# Antibody Recognition of the MarR/EmrR Regulator EmrR

The site on this MarR/EmrR-family transcriptional regulator posed a mixed chemical problem. A binder had to cover the nonpolar surfaces of Trp24, Pro49 and Phe50 while accommodating opposite charges, on Lys22 in a helix and Asp52 in a strand.

Target sequence: MNQMDIKLNKMQLIHLGNICKKGWGGYSKPSDDLEEMVKNGLLEKTAGPFGDVVYRPTDAGRSYINALPI

Starting antibody Fv: VH: EVQLVESGGGVVQPGRSLRLSCAASEFTFSDYRMHWVRQAPGKGLEWVALIRDDGSNKYYADSVKGRFTISRDNSKNTLYLQMNSLRAEDTAVYYCARTHEDGFGYTYALDVWGQGTTVTVSS VL: EIVMTQSPAFMSATPGDKVNISCKASQDSLFGPNWYQQKPGEAAIFIIQEASIRQPGISPRFSGSGYGTDFTLTINNIESEDAAYYFCLQVYENHDTFGGGTKVEIK

Structure prediction before any mutation:
Amino acid sequence: MNQMDIKLNKMQLIHLGNICKKGWGGYSKPSDDLEEMVKNGLLEKTAGPFGDVVYRPTDAGRSYINALPI
Amino acid sequence: EVQLVESGGGVVQPGRSLRLSCAASEFTFSDYRMHWVRQAPGKGLEWVALIRDDGSNKYYADSVKGRFTISRDNSKNTLYLQMNSLRAEDTAVYYCARTHEDGFGYTYALDVWGQGTTVTVSS
Amino acid sequence: EIVMTQSPAFMSATPGDKVNISCKASQDSLFGPNWYQQKPGEAAIFIIQEASIRQPGISPRFSGSGYGTDFTLTINNIESEDAAYYFCLQVYENHDTFGGGTKVEIK
């Protein structure tokens, strides 16, 4: 699937934008929004400290954000 | 103003127990992770324990694991540290601290610290 | 487990000096260290977030830099009220680890 065929909701765009800006995002638990972006190849995840899930942008995730109109 | 106030310190003999409290005010306590940090006289800071906002997960430094129990009562805005089998090396000022949250989510910083309560373990 | 090595352990500075405090992590960490100031007999104050983000109310004389395992806290134009212990803090796995601290005295 072409990454430009992926449509994100408003919360997913906020999360992806923040994660791309910071380089990582730490969350108390996985969410459907974040896990869909992992499944779509925009994010990757790891186990984080204190039972967190840590998401990082992939090259595809960064490209998705950079291709958005301002 | 956000405040954390520790209490329950004192002088105790080795092998005894002590319970510390930390009263929180002026923020929504149940939204925040909480920590205990200690500082032995003339020494640096040592992280002791963390409890998640709902109390479900607890994490300890190796030096206190099995002897100390962190807990919280969100209905009373209070954090606790139960310290069992106390040793001379547990002598310290004990601080409670709040995990910082920024506009992007949790950070791993401790943004608000209490004034501390002193525990002295001595024969 | 991570080790946070701070240097120097102690320094003496003259008002107006530029001071650098090093914090080196034994493991590369995604999160970047946080920096704290502790004046004698007081609780620590949070000054720098995630290596470089100065906190509200903290003098612009303080800055943080570094990446990977090597981090620096810089105090420009140091003043007498800056005499304190300075600590870095790093999360790694399920532990928080402070550096050993740097005592800064002002002549």

Antibody residues are marked VH or VL and numbered sequentially along each chain; unmarked residues are the target's. Each round was compared with the parent, the best design up to then. Every effect came from comparing computed models, so neither structures nor outcomes were measured.

## Round 1: VH Y108M

VH Y108M was predicted to weaken binding. The tyrosine, in CDR-H3, had lain against Trp24, Pro49, Phe50 and Asp52 and hydrogen-bonded to the last. Methionine reached only Phe50, suggesting that this position needed a broad ring with a polar tip.

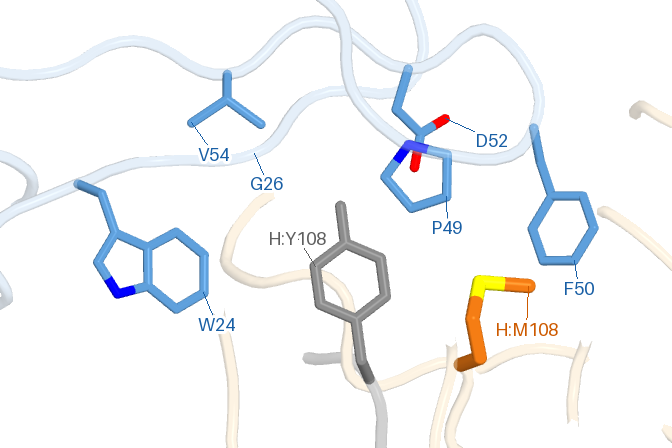
VH Y108M near Trp24, Pro49, Phe50 and Asp52, with the old side chain gray, the new one orange and target residues blue. Only one of the repeated predictions is pictured each time, with dashes for its possible hydrogen bonds; the discussion ignores those that don't recur across predictions.

## Round 2: VH F104W

VH F104W left predicted binding essentially unchanged. The CDR-H3 phenylalanine had rested on Asn18 and Lys21 in the helix, whereas tryptophan only grazed Asn18. Those contacts apparently contributed little in this parent.

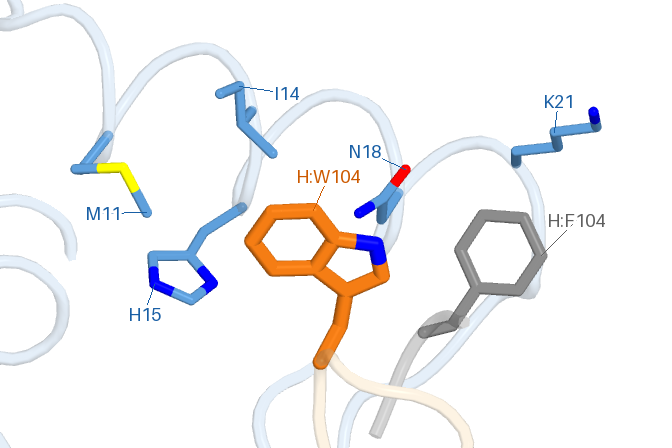
VH F104W beside His15, Asn18 and Lys21.

## Round 3: VH Y59R + VL F31L

With VH Y59R + VL F31L, predicted binding was sharply reduced. In CDR-H2, arginine still touched Phe50 but lacked the tyrosine's hydrogen bonds to the Phe50 and Gly51 backbone. In CDR-L1, leucine kept Trp24 but lost the phenylalanine's reach to Pro49 and Val54. The salt bridge from VL Glu50 to Lys22 also disappeared. Either mutation could have contributed.

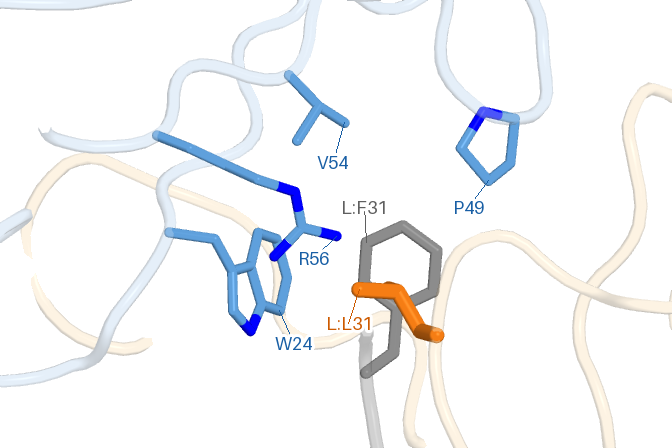
VL F31L with Trp24, Pro49, Val54 and Arg56.

## Round 4: VL F31L + VL D96I

VL F31L + VL D96I was expected to reduce affinity. VL Leu31 again contacted only Trp24, while isoleucine in CDR-L3 lay against Phe50 just as aspartate had. The recurring loss of Pro49 and Val54 cast suspicion on the leucine, although it was never tested alone.

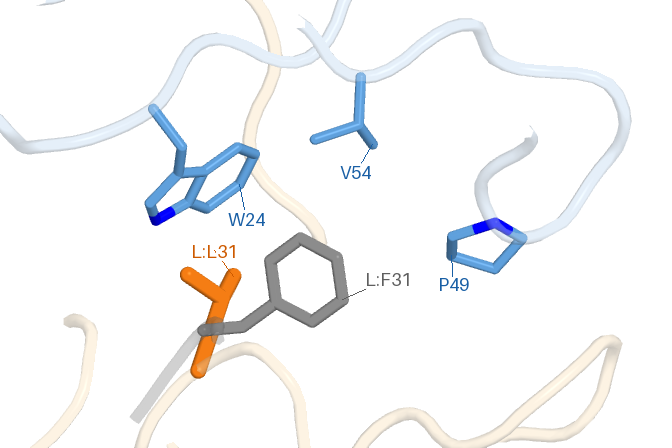
VL F31L facing Trp24, Pro49 and Val54.

## Round 5: VH Y59M + VL F31G

VH Y59M + VL F31G gave a predicted loss. Methionine kept contact with Phe50 but forfeited the tyrosine's backbone hydrogen bonds, and glycine merely brushed Trp24. VH Arg52 also lost its hydrogen bonds to Ser28 and Phe50. Every pair lacking VL Phe31 had fared worse, consistent with a need for its ring across the nonpolar patch.

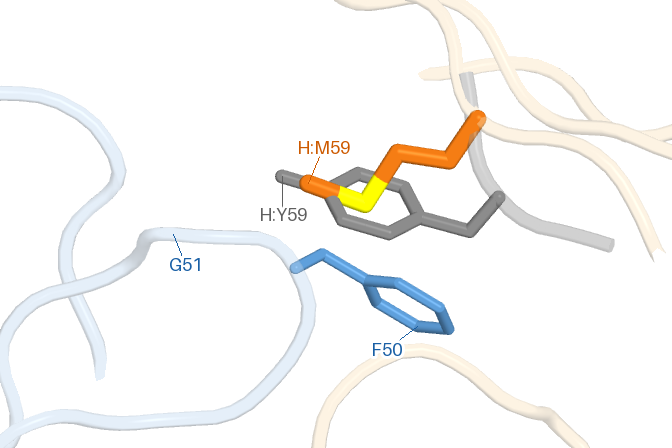
VH Y59M next to Phe50 and Gly51.

## Round 6: VL V91A

VL V91A was predicted to be harmless. The smaller CDR-L3 side chain retained Pro49 and gave up Phe50. A new hydrogen bond between the backbones of VL Glu93 and Phe50 may have compensated.

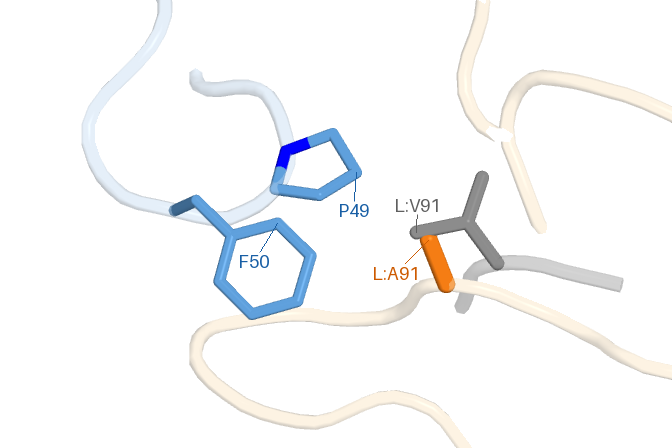
VL V91A beside Pro49 and Phe50.

## Round 7: VL N94D

Predicted binding was unchanged by VL N94D. Like asparagine, the similarly shaped aspartate sat against Phe50 and hydrogen-bonded to its backbone, so this CDR-L3 position seemed to tolerate a negative charge.

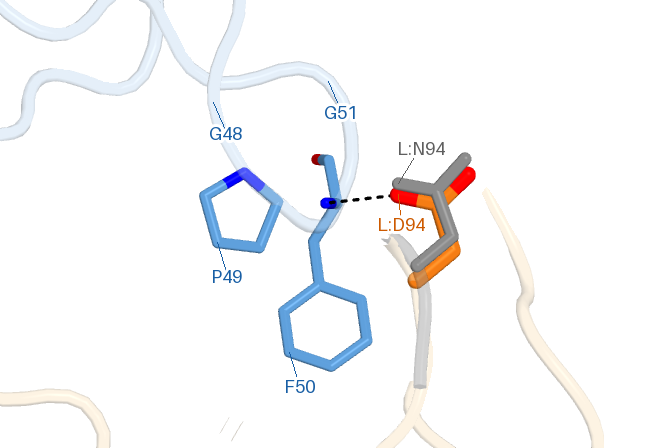
VL N94D alongside Pro49, Phe50 and Gly51.

## Round 8: VL Y92G

VL Y92G was predicted to strengthen binding, and this design became the parent. The CDR-L3 tyrosine had made no stable target contact, and glycine scarcely reached Pro49. The gains lay in CDR-H3: VH Asp102 settled against Lys22, the VH Tyr106 backbone hydrogen-bonded to that lysine, and VH Thr107 met Trp24. Removing bulk may have let the loops reseat, outweighing lost hydrogen bonds to Ser28 and Gly51.

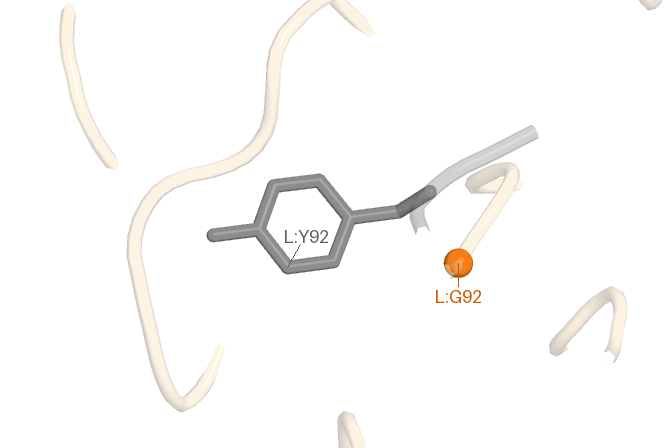
VL Y92G, with no target residue close enough to be drawn.

## Round 9: VH R52Q + VL L30F

VH R52Q + VL L30F made no appreciable difference to predicted binding. Glutamine in CDR-H2 surrendered the arginine's salt bridge to Asp52 and hydrogen bond to the Phe50 backbone. In CDR-L1, a backbone hydrogen bond to Arg56 gave way to phenylalanine contacts with Gly48 and Pro49. The effects may have cancelled, or both been small.

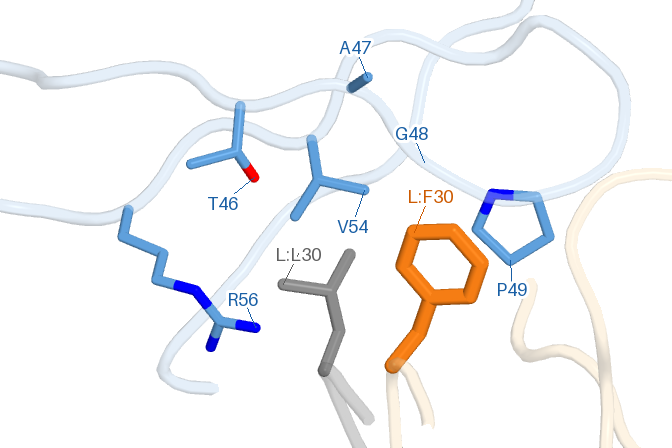
VL L30F near Gly48, Pro49 and Arg56.

## Round 10: VL H95I

VL H95I was predicted to be harmful. Both side chains only skimmed Phe50, so direct contacts did not explain the result. This CDR-L3 residue may have supported neighbouring loops, since VH Thr107 lost Trp24 and VH Tyr108 lost Phe50.

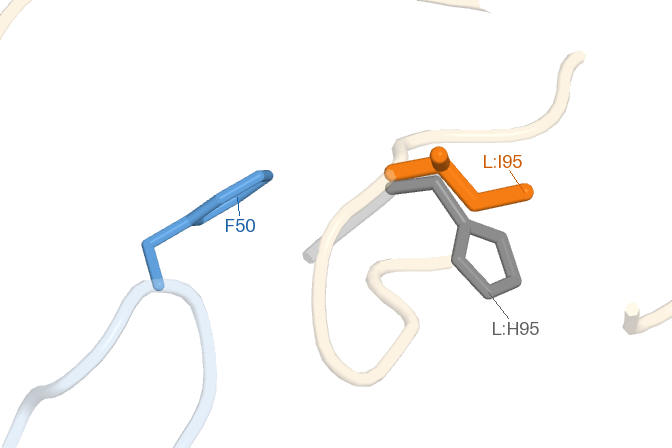
VL H95I beside Phe50.

## Round 11: VH F104Q + VH T107L

Predicted binding was reduced by VH F104Q + VH T107L. Glutamine gained hydrogen bonds to His15, Asn18 and Tyr27 but abandoned the phenylalanine's contacts with Lys21 and Lys22. Leucine lay on Lys22, whereas threonine had covered Trp24. The new polar bonds apparently did not repay the rearrangement of CDR-H3.

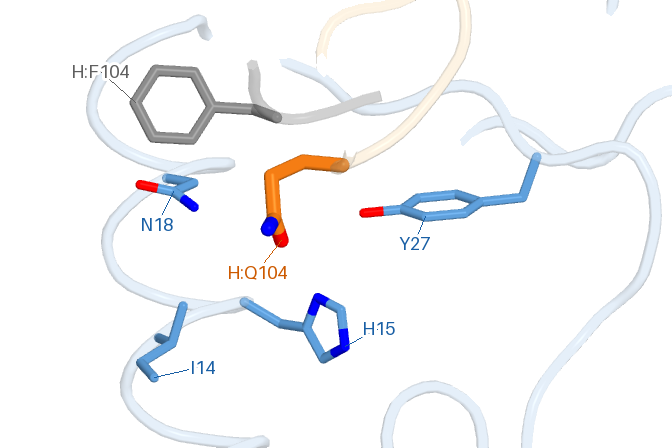
VH F104Q near His15, Asn18 and Tyr27, with the old binder superimposed on the new pose.

## Round 12: VH D102S

VH D102S was expected to lower affinity. The aspartate had nestled against Lys22 and formed a salt bridge with it; the short, neutral serine made no lasting contact. Neighbouring CDR-H3 contacts with Lys21, Lys22 and Trp24 also vanished, suggesting that the charge pair helped anchor the loop.

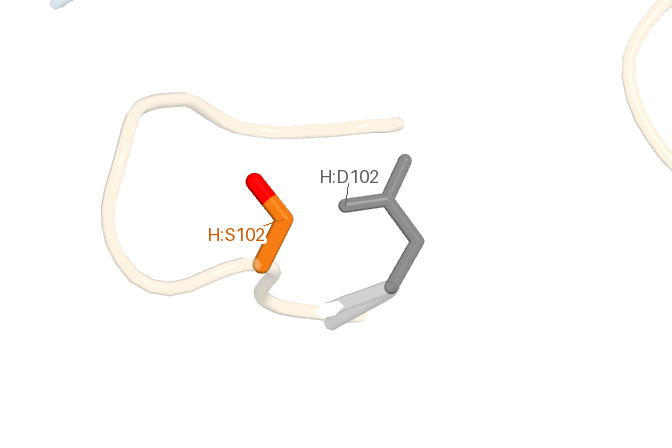
VH D102S, with the old binder superimposed on the new pose and no target residue near enough to be drawn.

## Round 13: VH R52K + VL E93K

VH R52K + VL E93K brought a predicted gain and was carried forward. VH Lys52 preserved the arginine's salt bridge to Asp52 and hydrogen bond to the Phe50 backbone, while shifting its packing from Ser28 to Phe50. In CDR-L3, VL Lys93 kept the glutamate's backbone bond to Phe50. Closer enclosure of Phe50 or the altered charge may have helped, but neither mutation was isolated.

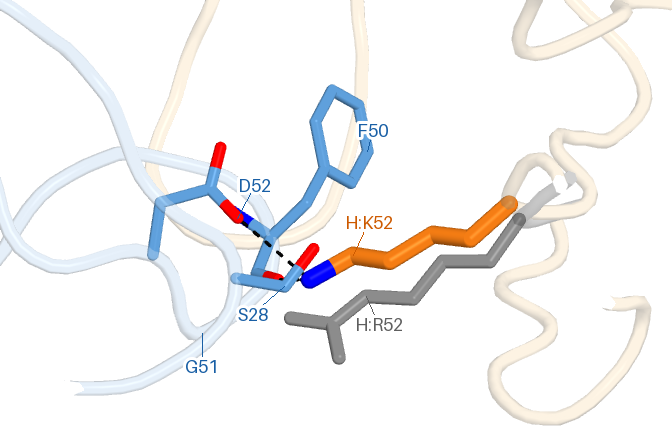
VH R52K among Ser28, Phe50, Gly51 and Asp52.

## Round 14: VH R33F + VH G105K

VH R33F + VH G105K was predicted to weaken binding greatly. In CDR-H1, phenylalanine could replace neither the arginine's salt bridge to Asp52 nor its hydrogen bond to Ser28. In CDR-H3, lysine touched Gly26 but lost the glycine's backbone bond to Lys22. Both the missing charge partner and crowding of the loop were plausible causes.

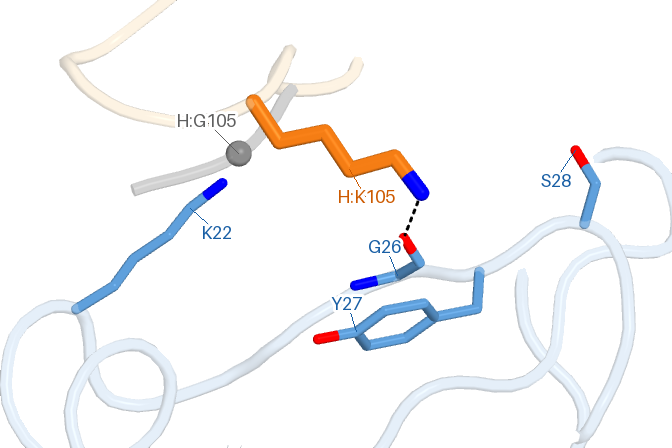
VH G105K near Lys22, Gly26, Tyr27 and Ser28.

## Round 15: VH F104L + VH Y106F

VH F104L + VH Y106F was expected to enhance affinity, and the pair entered the parent. Leucine maintained contact with Asn18, Lys21 and Lys22. VH Phe106 kept its backbone bond to Lys22 but, lacking a hydroxyl, traded hydrogen bonds to Gly26, Tyr27 and Asp52 for packing against all three. A snug nonpolar fit may have been worth more than those bonds, though the credit belonged to the pair.

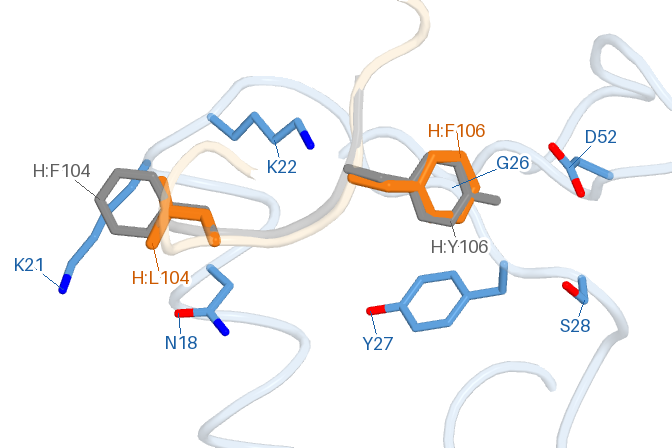
VH F104L + VH Y106F with Asn18, Lys21, Lys22, Gly26, Tyr27 and Asp52.

## Round 16: VH K52M + VH Y59F

VH K52M + VH Y59F was predicted to be neutral, so the parent stood. Both new side chains stayed against Phe50, but their hydrogen bonds to its backbone and the lysine's salt bridge to Asp52 were gone. Nonpolar contact apparently sufficed at these CDR-H2 positions.

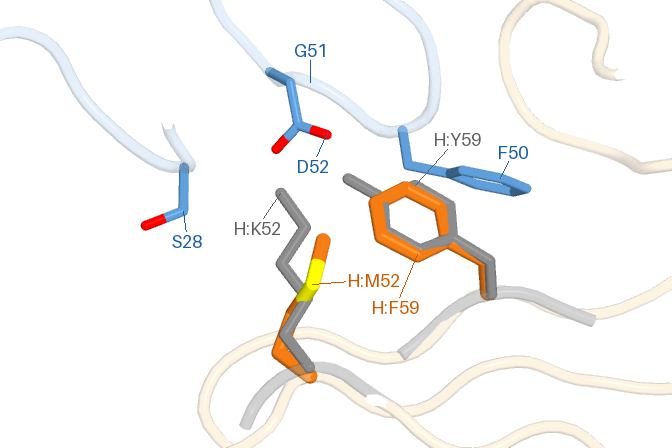
VH K52M + VH Y59F around Phe50, Gly51 and Asp52.

## What the target wants from a binder

The best design came from round 15 and carried VH R52K + VH F104L + VH Y106F + VL Y92G + VL E93K. Its predicted binding was far better than that of the starting Fv, with a confidently modelled interface.

Final sequence: VH: EVQLVESGGGVVQPGRSLRLSCAASEFTFSDYRMHWVRQAPGKGLEWVALIKDDGSNKYYADSVKGRFTISRDNSKNTLYLQMNSLRAEDTAVYYCARTHEDGLGFTYALDVWGQGTTVTVSS VL: EIVMTQSPAFMSATPGDKVNISCKASQDSLFGPNWYQQKPGEAAIFIIQEASIRQPGISPRFSGSGYGTDFTLTINNIESEDAAYYFCLQVGKNHDTFGGGTKVEIK

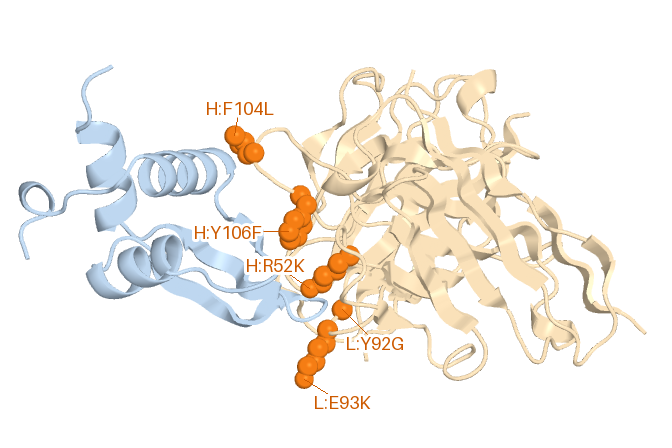
The final complex, with the target pale blue, the binder pale orange and the side chains that differ from the start as orange spheres.

The predictions favored aromatic cover for Trp24, Pro49 and Phe50, chiefly from VH Tyr108 and probably VL Phe31, with VH Trp47, VH Leu50 and VH Tyr59 also surrounding Phe50. They favored an acidic VH Asp102 opposite Lys22 and, on evidence from a paired mutation, a basic VH Arg33 opposite Asp52. The second salt bridge to Asp52, from VH position 52, appeared dispensable.

The best model placed nonpolar VH Leu104 and VH Phe106 along the helix and adjoining strand, with glycine at VL position 92. The predictions argued against shrinking the central aromatics, removing the charges at VH positions 33 and 102, or replacing VL His95 with isoleucine. Less certainly, they warned against bulk at VH Gly105 and against gaining hydrogen bonds at the expense of CDR-H3's fit on Lys22 and Trp24.